The binder covers a surface of a NusG family transcription termination/antitermination protein from Ruminococcus, made up of a helix, neighbouring strands and the loops beside them. Charged, polar and nonpolar side chains all share this patch.

Target sequence: MWYALRCSSGEAVDILQLSRRFITKGKIQDIFTFTFDRMKRYQGQWHIENALMFPNYIFLESKDEDINSDELKQCWDFVKAEDVPNTLFKVLPEEERFLRSLCDSSHHLKLSRGYICDGITHIDEGPLRGLECYIRKIDRHKRMARLEVPLHYVNNTMWAGLEIFYKS

The binder is a nanobody, numbered sequentially along its chain rather than by an antibody scheme.

Starting sequence: QVQLVETGGGLVQAGGSLRLSCATSGFTLGFYDKGWYRQAPGKERELVASILVFGRLYYADSVKGRFTISRDNAKNTISLEMNSLKPDDTAVYYCNIESINSIRDTNWGQGTQVTVSS

The predicted pose of the binder on its target:
Amino acid sequence: MWYALRCSSGEAVDILQLSRRFITKGKIQDIFTFTFDRMKRYQGQWHIENALMFPNYIFLESKDEDINSDELKQCWDFVKAEDVPNTLFKVLPEEERFLRSLCDSSHHLKLSRGYICDGITHIDEGPLRGLECYIRKIDRHKRMARLEVPLHYVNNTMWAGLEIFYKS
Amino acid sequence: QVQLVETGGGLVQAGGSLRLSCATSGFTLGFYDKGWYRQAPGKERELVASILVFGRLYYADSVKGRFTISRDNAKNTISLEMNSLKPDDTAVYYCNIESINSIRDTNWGQGTQVTVSS
């Protein structure tokens, strides 16, 4: 089961990495975050790069359903000097299932491909297939889509890689 | 596939210097923590130094001021420059690369022996 911690801007990855160095107890099975494929253009060509899906969030995988937030805060006191995650919440089972169905086993969201016909978005390939109703904005130049997803505490907005190869 | 190969270990006198190098290959695009660990006989493996994803450096207190970690992204190498070596630095040194996506995506080299004699 998953817990999420909200961190100060720009510090989540550092805190994640330090936490792994010092938190080794059997309740915590993984400390991780999510990434997605983002296309960027340089040197005249398009390249796929990784980007953070939730830049301000760390996720904890635990065997126990009743992890006390005070226990986790004590772990953070050991790891961190200046900025501590100040908000801990349990990821709901339906939210966990949604993210597990969307991402691969390495918590990564692969690039999707599709087209737009008469103002309607159609996804042919990738994890966004069947999730068109959640797409709120497509930035064709950056090959990205903004989704509003059924997540309560982490963020109800997420970005994903989407390449539109045709528009009528 | 991911591969990590350490070189540069050996026998050195106390006060001497060594430079370890870790050649890396087979990595996909991603966010990786890169570091050096060591393990002395009868002791647990410990973090020596690491380069966090966004370039922040971390050193164990026992090596601060004596060791320098660096990376060369063009050559896909991670280096550990070890100065003022002490007999207590004797250990097998391991290169480590770990994805932020999962602790299960951790990769270790085979290790290189460093022995510091008096």

All structures and outcomes here come from computation, not measurement. Each step alters the reference, the best design so far, and is compared with it.

## Step 1: Binder positions 52 and 54

What do L52D and F54Y do together in CDR2? The pair comes out behind in the prediction. Leu52 lies against the target's Gln17, whereas Asp52 puts a negative charge near the target's Asp14. Tyr54 touches target Val13 as phenylalanine does, but the binder's Val53 loses its hold on Gln17. Charge repulsion is a plausible cause, though neither change is tested alone.

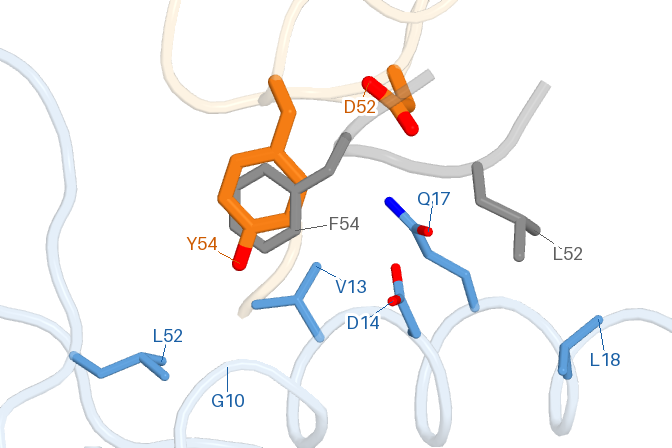
L52D and F54Y near target Val13, Asp14 and Gln17, with old side chains gray, new ones orange and target residues blue. These views use one predicted model apiece and draw its polar contacts as dashes; the text goes by what most predictions agree on, which may be fewer bonds.

## Step 2: Binder position 101

How does N101S fare in CDR3? It is predicted to diminish binding. Asn101 hydrogen-bonds to the target's Thr35 and to the backbone of target Ser106 and His107. Serine keeps only part of this network, probably because it lacks the amide's reach, and the neighbouring binder Ser102 loses its bond to target Asp30. Asparagine stays.

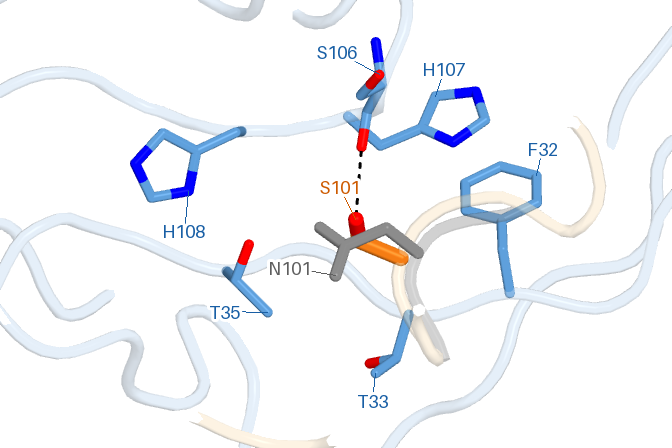
N101S with target Thr35, Ser106 and His107.

## Step 3: Binder position 102

What about S102T, next along CDR3? This change is superior by the score and enters the reference. Threonine retains serine's hydrogen bond to the target's Asp30 and also rests against target Ser106. Its extra methyl group seems to improve the fit while preserving the hydroxyl.

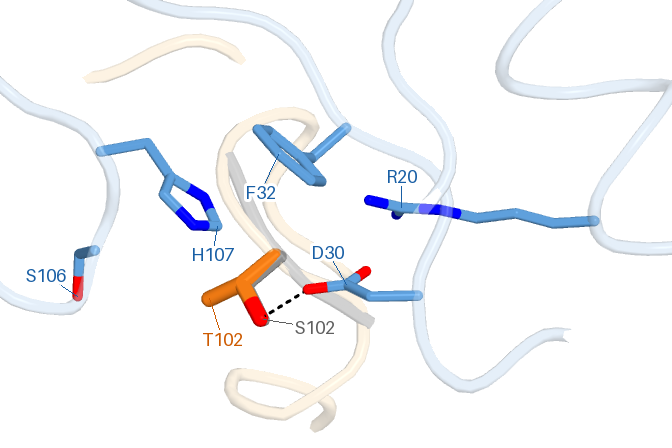
S102T with target Asp30 and Ser106.

## Step 4: Binder position 104

What follows from R104Y in CDR3? Affinity is expected to fall. Arg104 forms salt bridges with the target's Asp30 and Glu61. Tyrosine leans on Asp30 and hydrogen-bonds to the backbone of target Gln29, but a neutral ring apparently cannot replace a positive charge beside these acids. Arginine is kept.

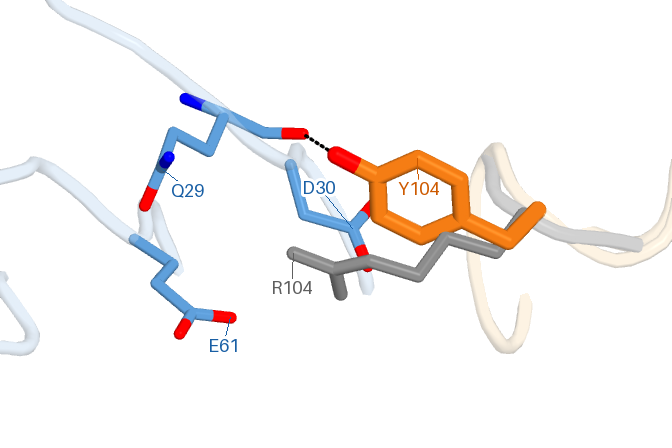
R104Y with target Gln29, Asp30 and Glu61.

## Step 5: Binder position 102

How does T102K affect the CDR3 loop? It comes out far behind in the prediction. Thr102 contacts the target's Asp30 and Ser106, while the lysine variant cannot be placed reliably on the target. Lysine could in principle pair with Asp30, but it may be too long for this spot, and it has no hydroxyl.

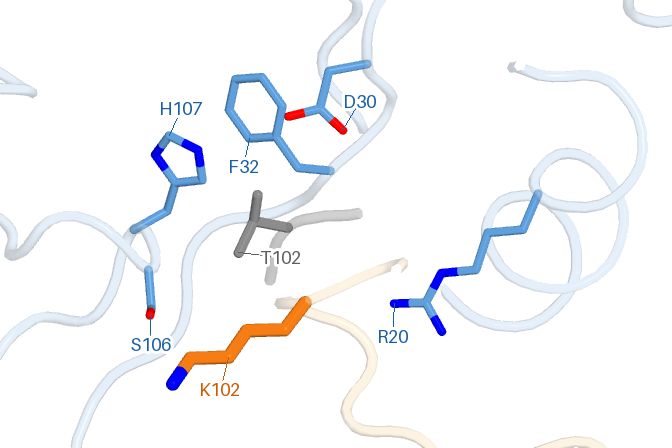
T102K with target Arg20, Asp30 and Ser106.

## Step 6: Binder positions 53 and 100

What happens with V53A in CDR2 and I100V in CDR3? Together they are predicted to boost binding, and both are carried forward. Ala53 gives up valine's steady contacts with the target's Val13 and Gln17. Val100 touches less of the target's helix than isoleucine, but keeps its contact with target Leu16 and its backbone pairing with target Thr33. These losses do not explain the gain, and this step cannot assign it to either change.

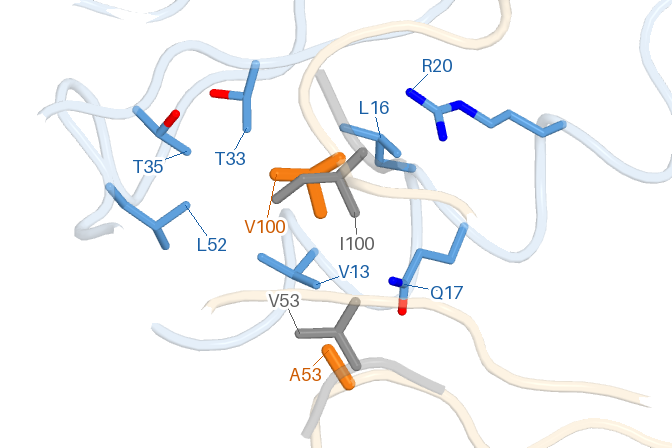
V53A and I100V with target Val13, Leu16, Gln17 and Thr33.

## Step 7: Binder position 33

What does D33S do in CDR1? It comes out ahead in the prediction and joins the reference. Aspartate presses against the target's Gln17, which serine only grazes. Elsewhere, the binder's Tyr58 now lies against target Arg21 and hydrogen-bonds to it, and binder Leu29 regains a backbone bond to target Asn50. A smaller residue may let the surrounding surfaces settle together.

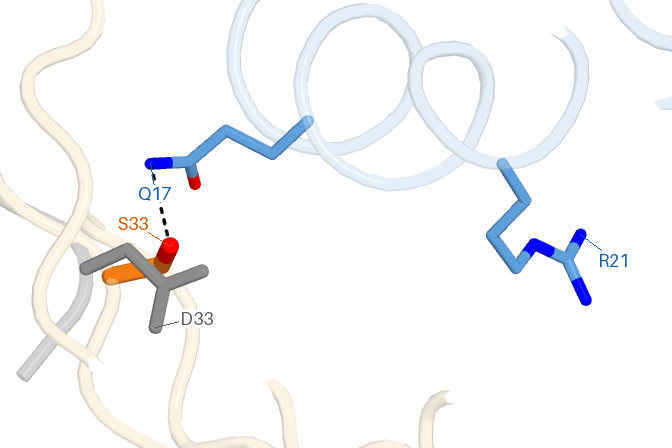
D33S with target Gln17 and Arg21.

## Step 8: Binder position 33

And S33N at the same site? Asparagine is inferior by the score, so serine remains. The larger side chain restores close contact with the target's Gln17. Asparagine is neutral and about the size of aspartate, which suggests that bulk matters here, and not just charge.

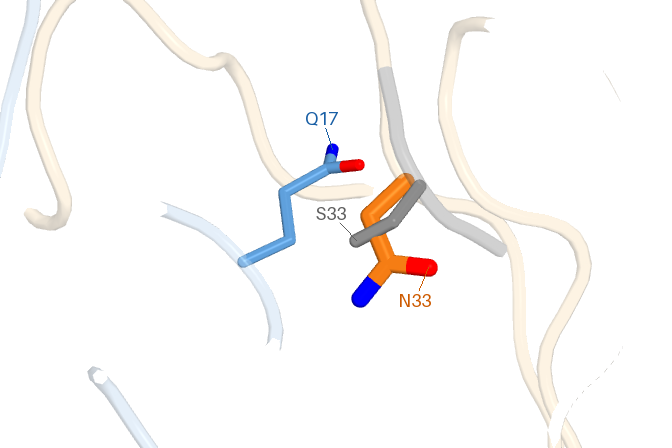
S33N with target Gln17.

## Step 9: Binder positions 33 and 103

How do S33D in CDR1 and I103Y in CDR3 perform together? They are expected to reduce affinity sharply. Asp33 meets the target's Gln17 and forms a salt bridge with target Arg21, while the binder's Tyr58 loses its contacts with that arginine. Tyr103 keeps isoleucine's contacts with target Arg20 and Asp30 and spreads to Lys25, Gln29 and Ile31. Step 7 suggests that aspartate bears some of the cost, but tyrosine's share is unknown. Added contacts evidently do not guarantee a better prediction.

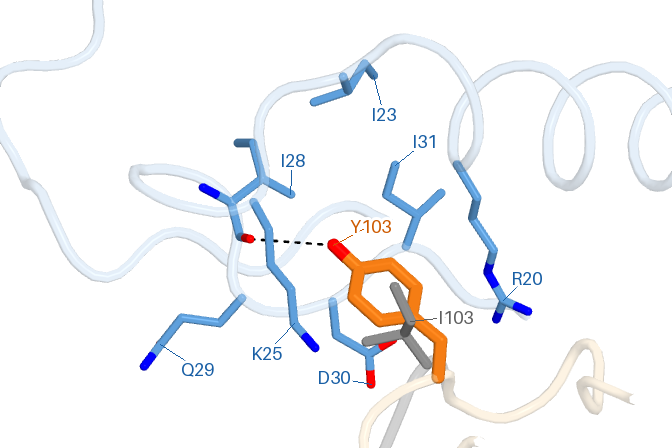
I103Y with target Arg20, Lys25, Gln29, Asp30 and Ile31.

## Step 10: Binder position 100

What comes of V100I, which restores the original CDR3 residue? Predicted binding is about the same, and valine stays. Both residues touch the target's Gln17 and Thr33 and make the same backbone hydrogen bonds, with isoleucine also reaching target Val13. This hints that V53A accounts for the gain in step 6, although position 33 has changed since then.

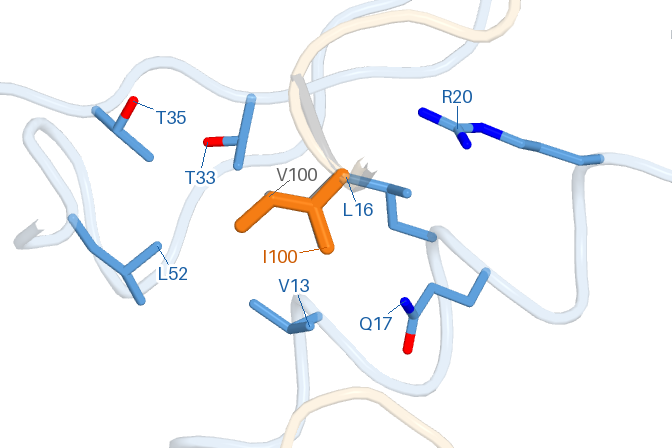
V100I with target Val13, Gln17, Arg20 and Thr33.

## Step 11: Binder position 102

What does T102K do in the present reference? Again it is far inferior by the score. Threonine's contacts with the target's Asp30 and Ser106 give way to a complex too uncertain to interpret. The changes adopted since step 5 do not appear to make lysine any more acceptable.

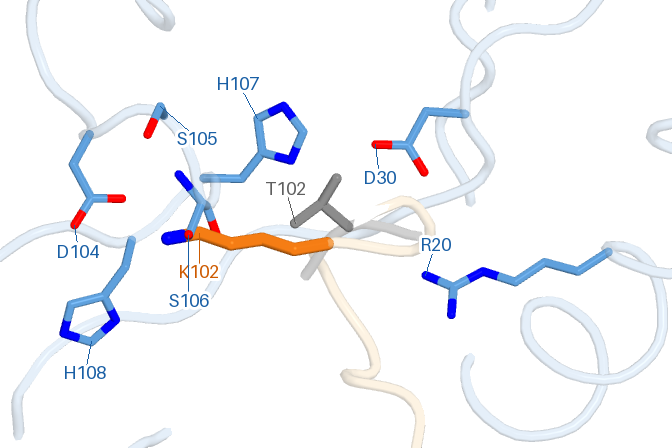
T102K laid onto the earlier design's pose, with target Asp30 and Ser106.

## Step 12: Binder position 56

What is the effect of R56S in CDR2? The prediction hardly moves, and the reference keeps arginine. Arg56 lies along the target's Asp14 and forms a salt bridge with target Glu82, whereas serine hydrogen-bonds to Asp14. Either that bond compensates or the salt bridge contributes little.

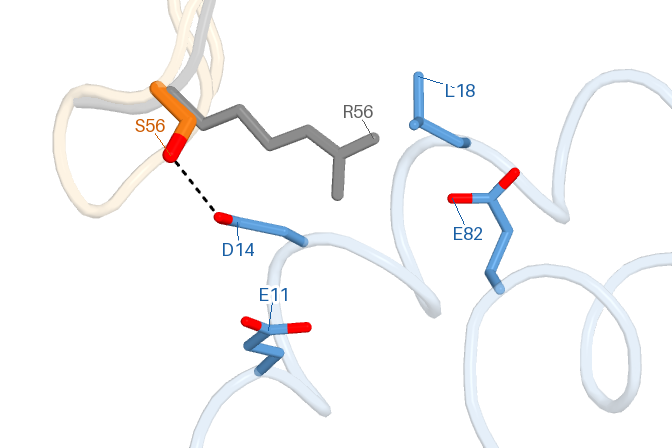
R56S with target Asp14 and Glu82.

## Step 13: Binder position 102

How does T102I compare? It is predicted to diminish binding greatly. Isoleucine is branched like threonine, but larger and unable to hydrogen-bond to the target's Asp30 through its side chain. With no dependable binding position in the model, either size or lost polarity could be responsible.

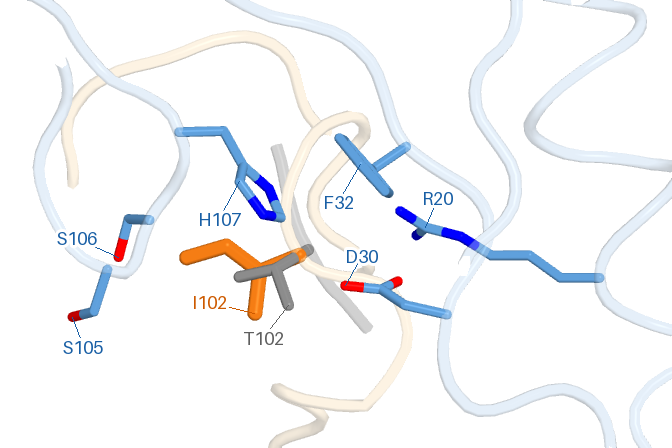
T102I laid onto the earlier design's pose, with target Asp30 and Ser106.

## Step 14: Binder position 32

What does Y32Q bring to CDR1? It comes out roughly level in the prediction and is not adopted. Tyrosine and glutamine both merely brush the target's Gln17, so this side chain probably contributes little directly. The binder's Leu29 loses its backbone bond to target Asn50 at no evident cost.

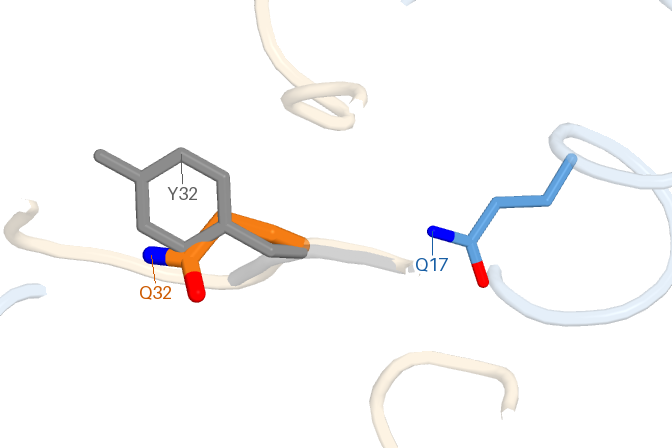
Y32Q with target Gln17.

## Step 15: Binder position 102

What happens with T102V? Affinity is expected to drop steeply, and threonine stays. The model finds no trustworthy arrangement of the complex. Valine has nearly the shape of threonine, with a methyl replacing the hydroxyl, so size is an unlikely cause. The comparison points to the hydroxyl and its bond to the target's Asp30, which serine also supplies and isoleucine and lysine do not.

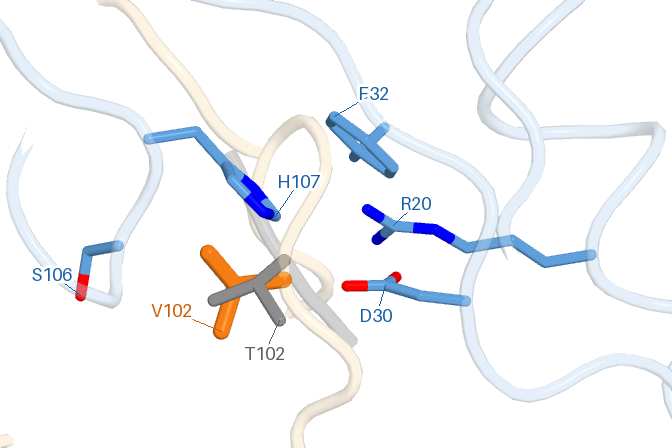
T102V laid onto the earlier design's pose, with target Asp30 and Ser106.

## What the target favors

The best design overall is the reference from step 7, carrying D33S, V53A, I100V and S102T. It comes out far ahead of the start in the prediction, with a confidently modelled interface.

Final sequence: QVQLVETGGGLVQAGGSLRLSCATSGFTLGFYSKGWYRQAPGKERELVASILAFGRLYYADSVKGRFTISRDNAKNTISLEMNSLKPDDTAVYYCNIESVNTIRDTNWGQGTQVTVSS

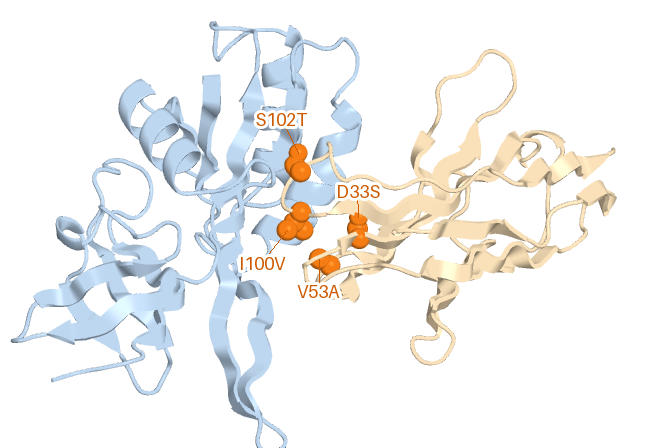
The final complex, with the target pale blue, the binder pale orange and side chains that differ from the start as orange spheres.

The predictions favor a precise polar fit in CDR3: asparagine at 101 for the target's Thr35, Ser106 and His107, a small hydroxyl side chain at 102 for its Asp30, preferably threonine, and arginine at 104 for its Asp30 and Glu61. Valine and isoleucine both suit position 100, whose backbone pairs with target Thr33.

Along the target's helix, they favor serine at binder position 33 and probably alanine at 53, while 32 and 56 tolerate the substitutions tried. Binder Phe31 against target Thr35 and Asn50 through Leu52, Tyr58 against Arg21, and Glu98 paired with Arg20 also support the modelled interface, but are never varied.

Above all, the predictions argue against removing the hydroxyl at 102. They also disfavor shortening 101 to serine, replacing the charge at 104 with tyrosine, and enlarging 33. An acid at 52, near target Asp14, and tyrosine at 103 deserve caution, though each is tested only alongside another change.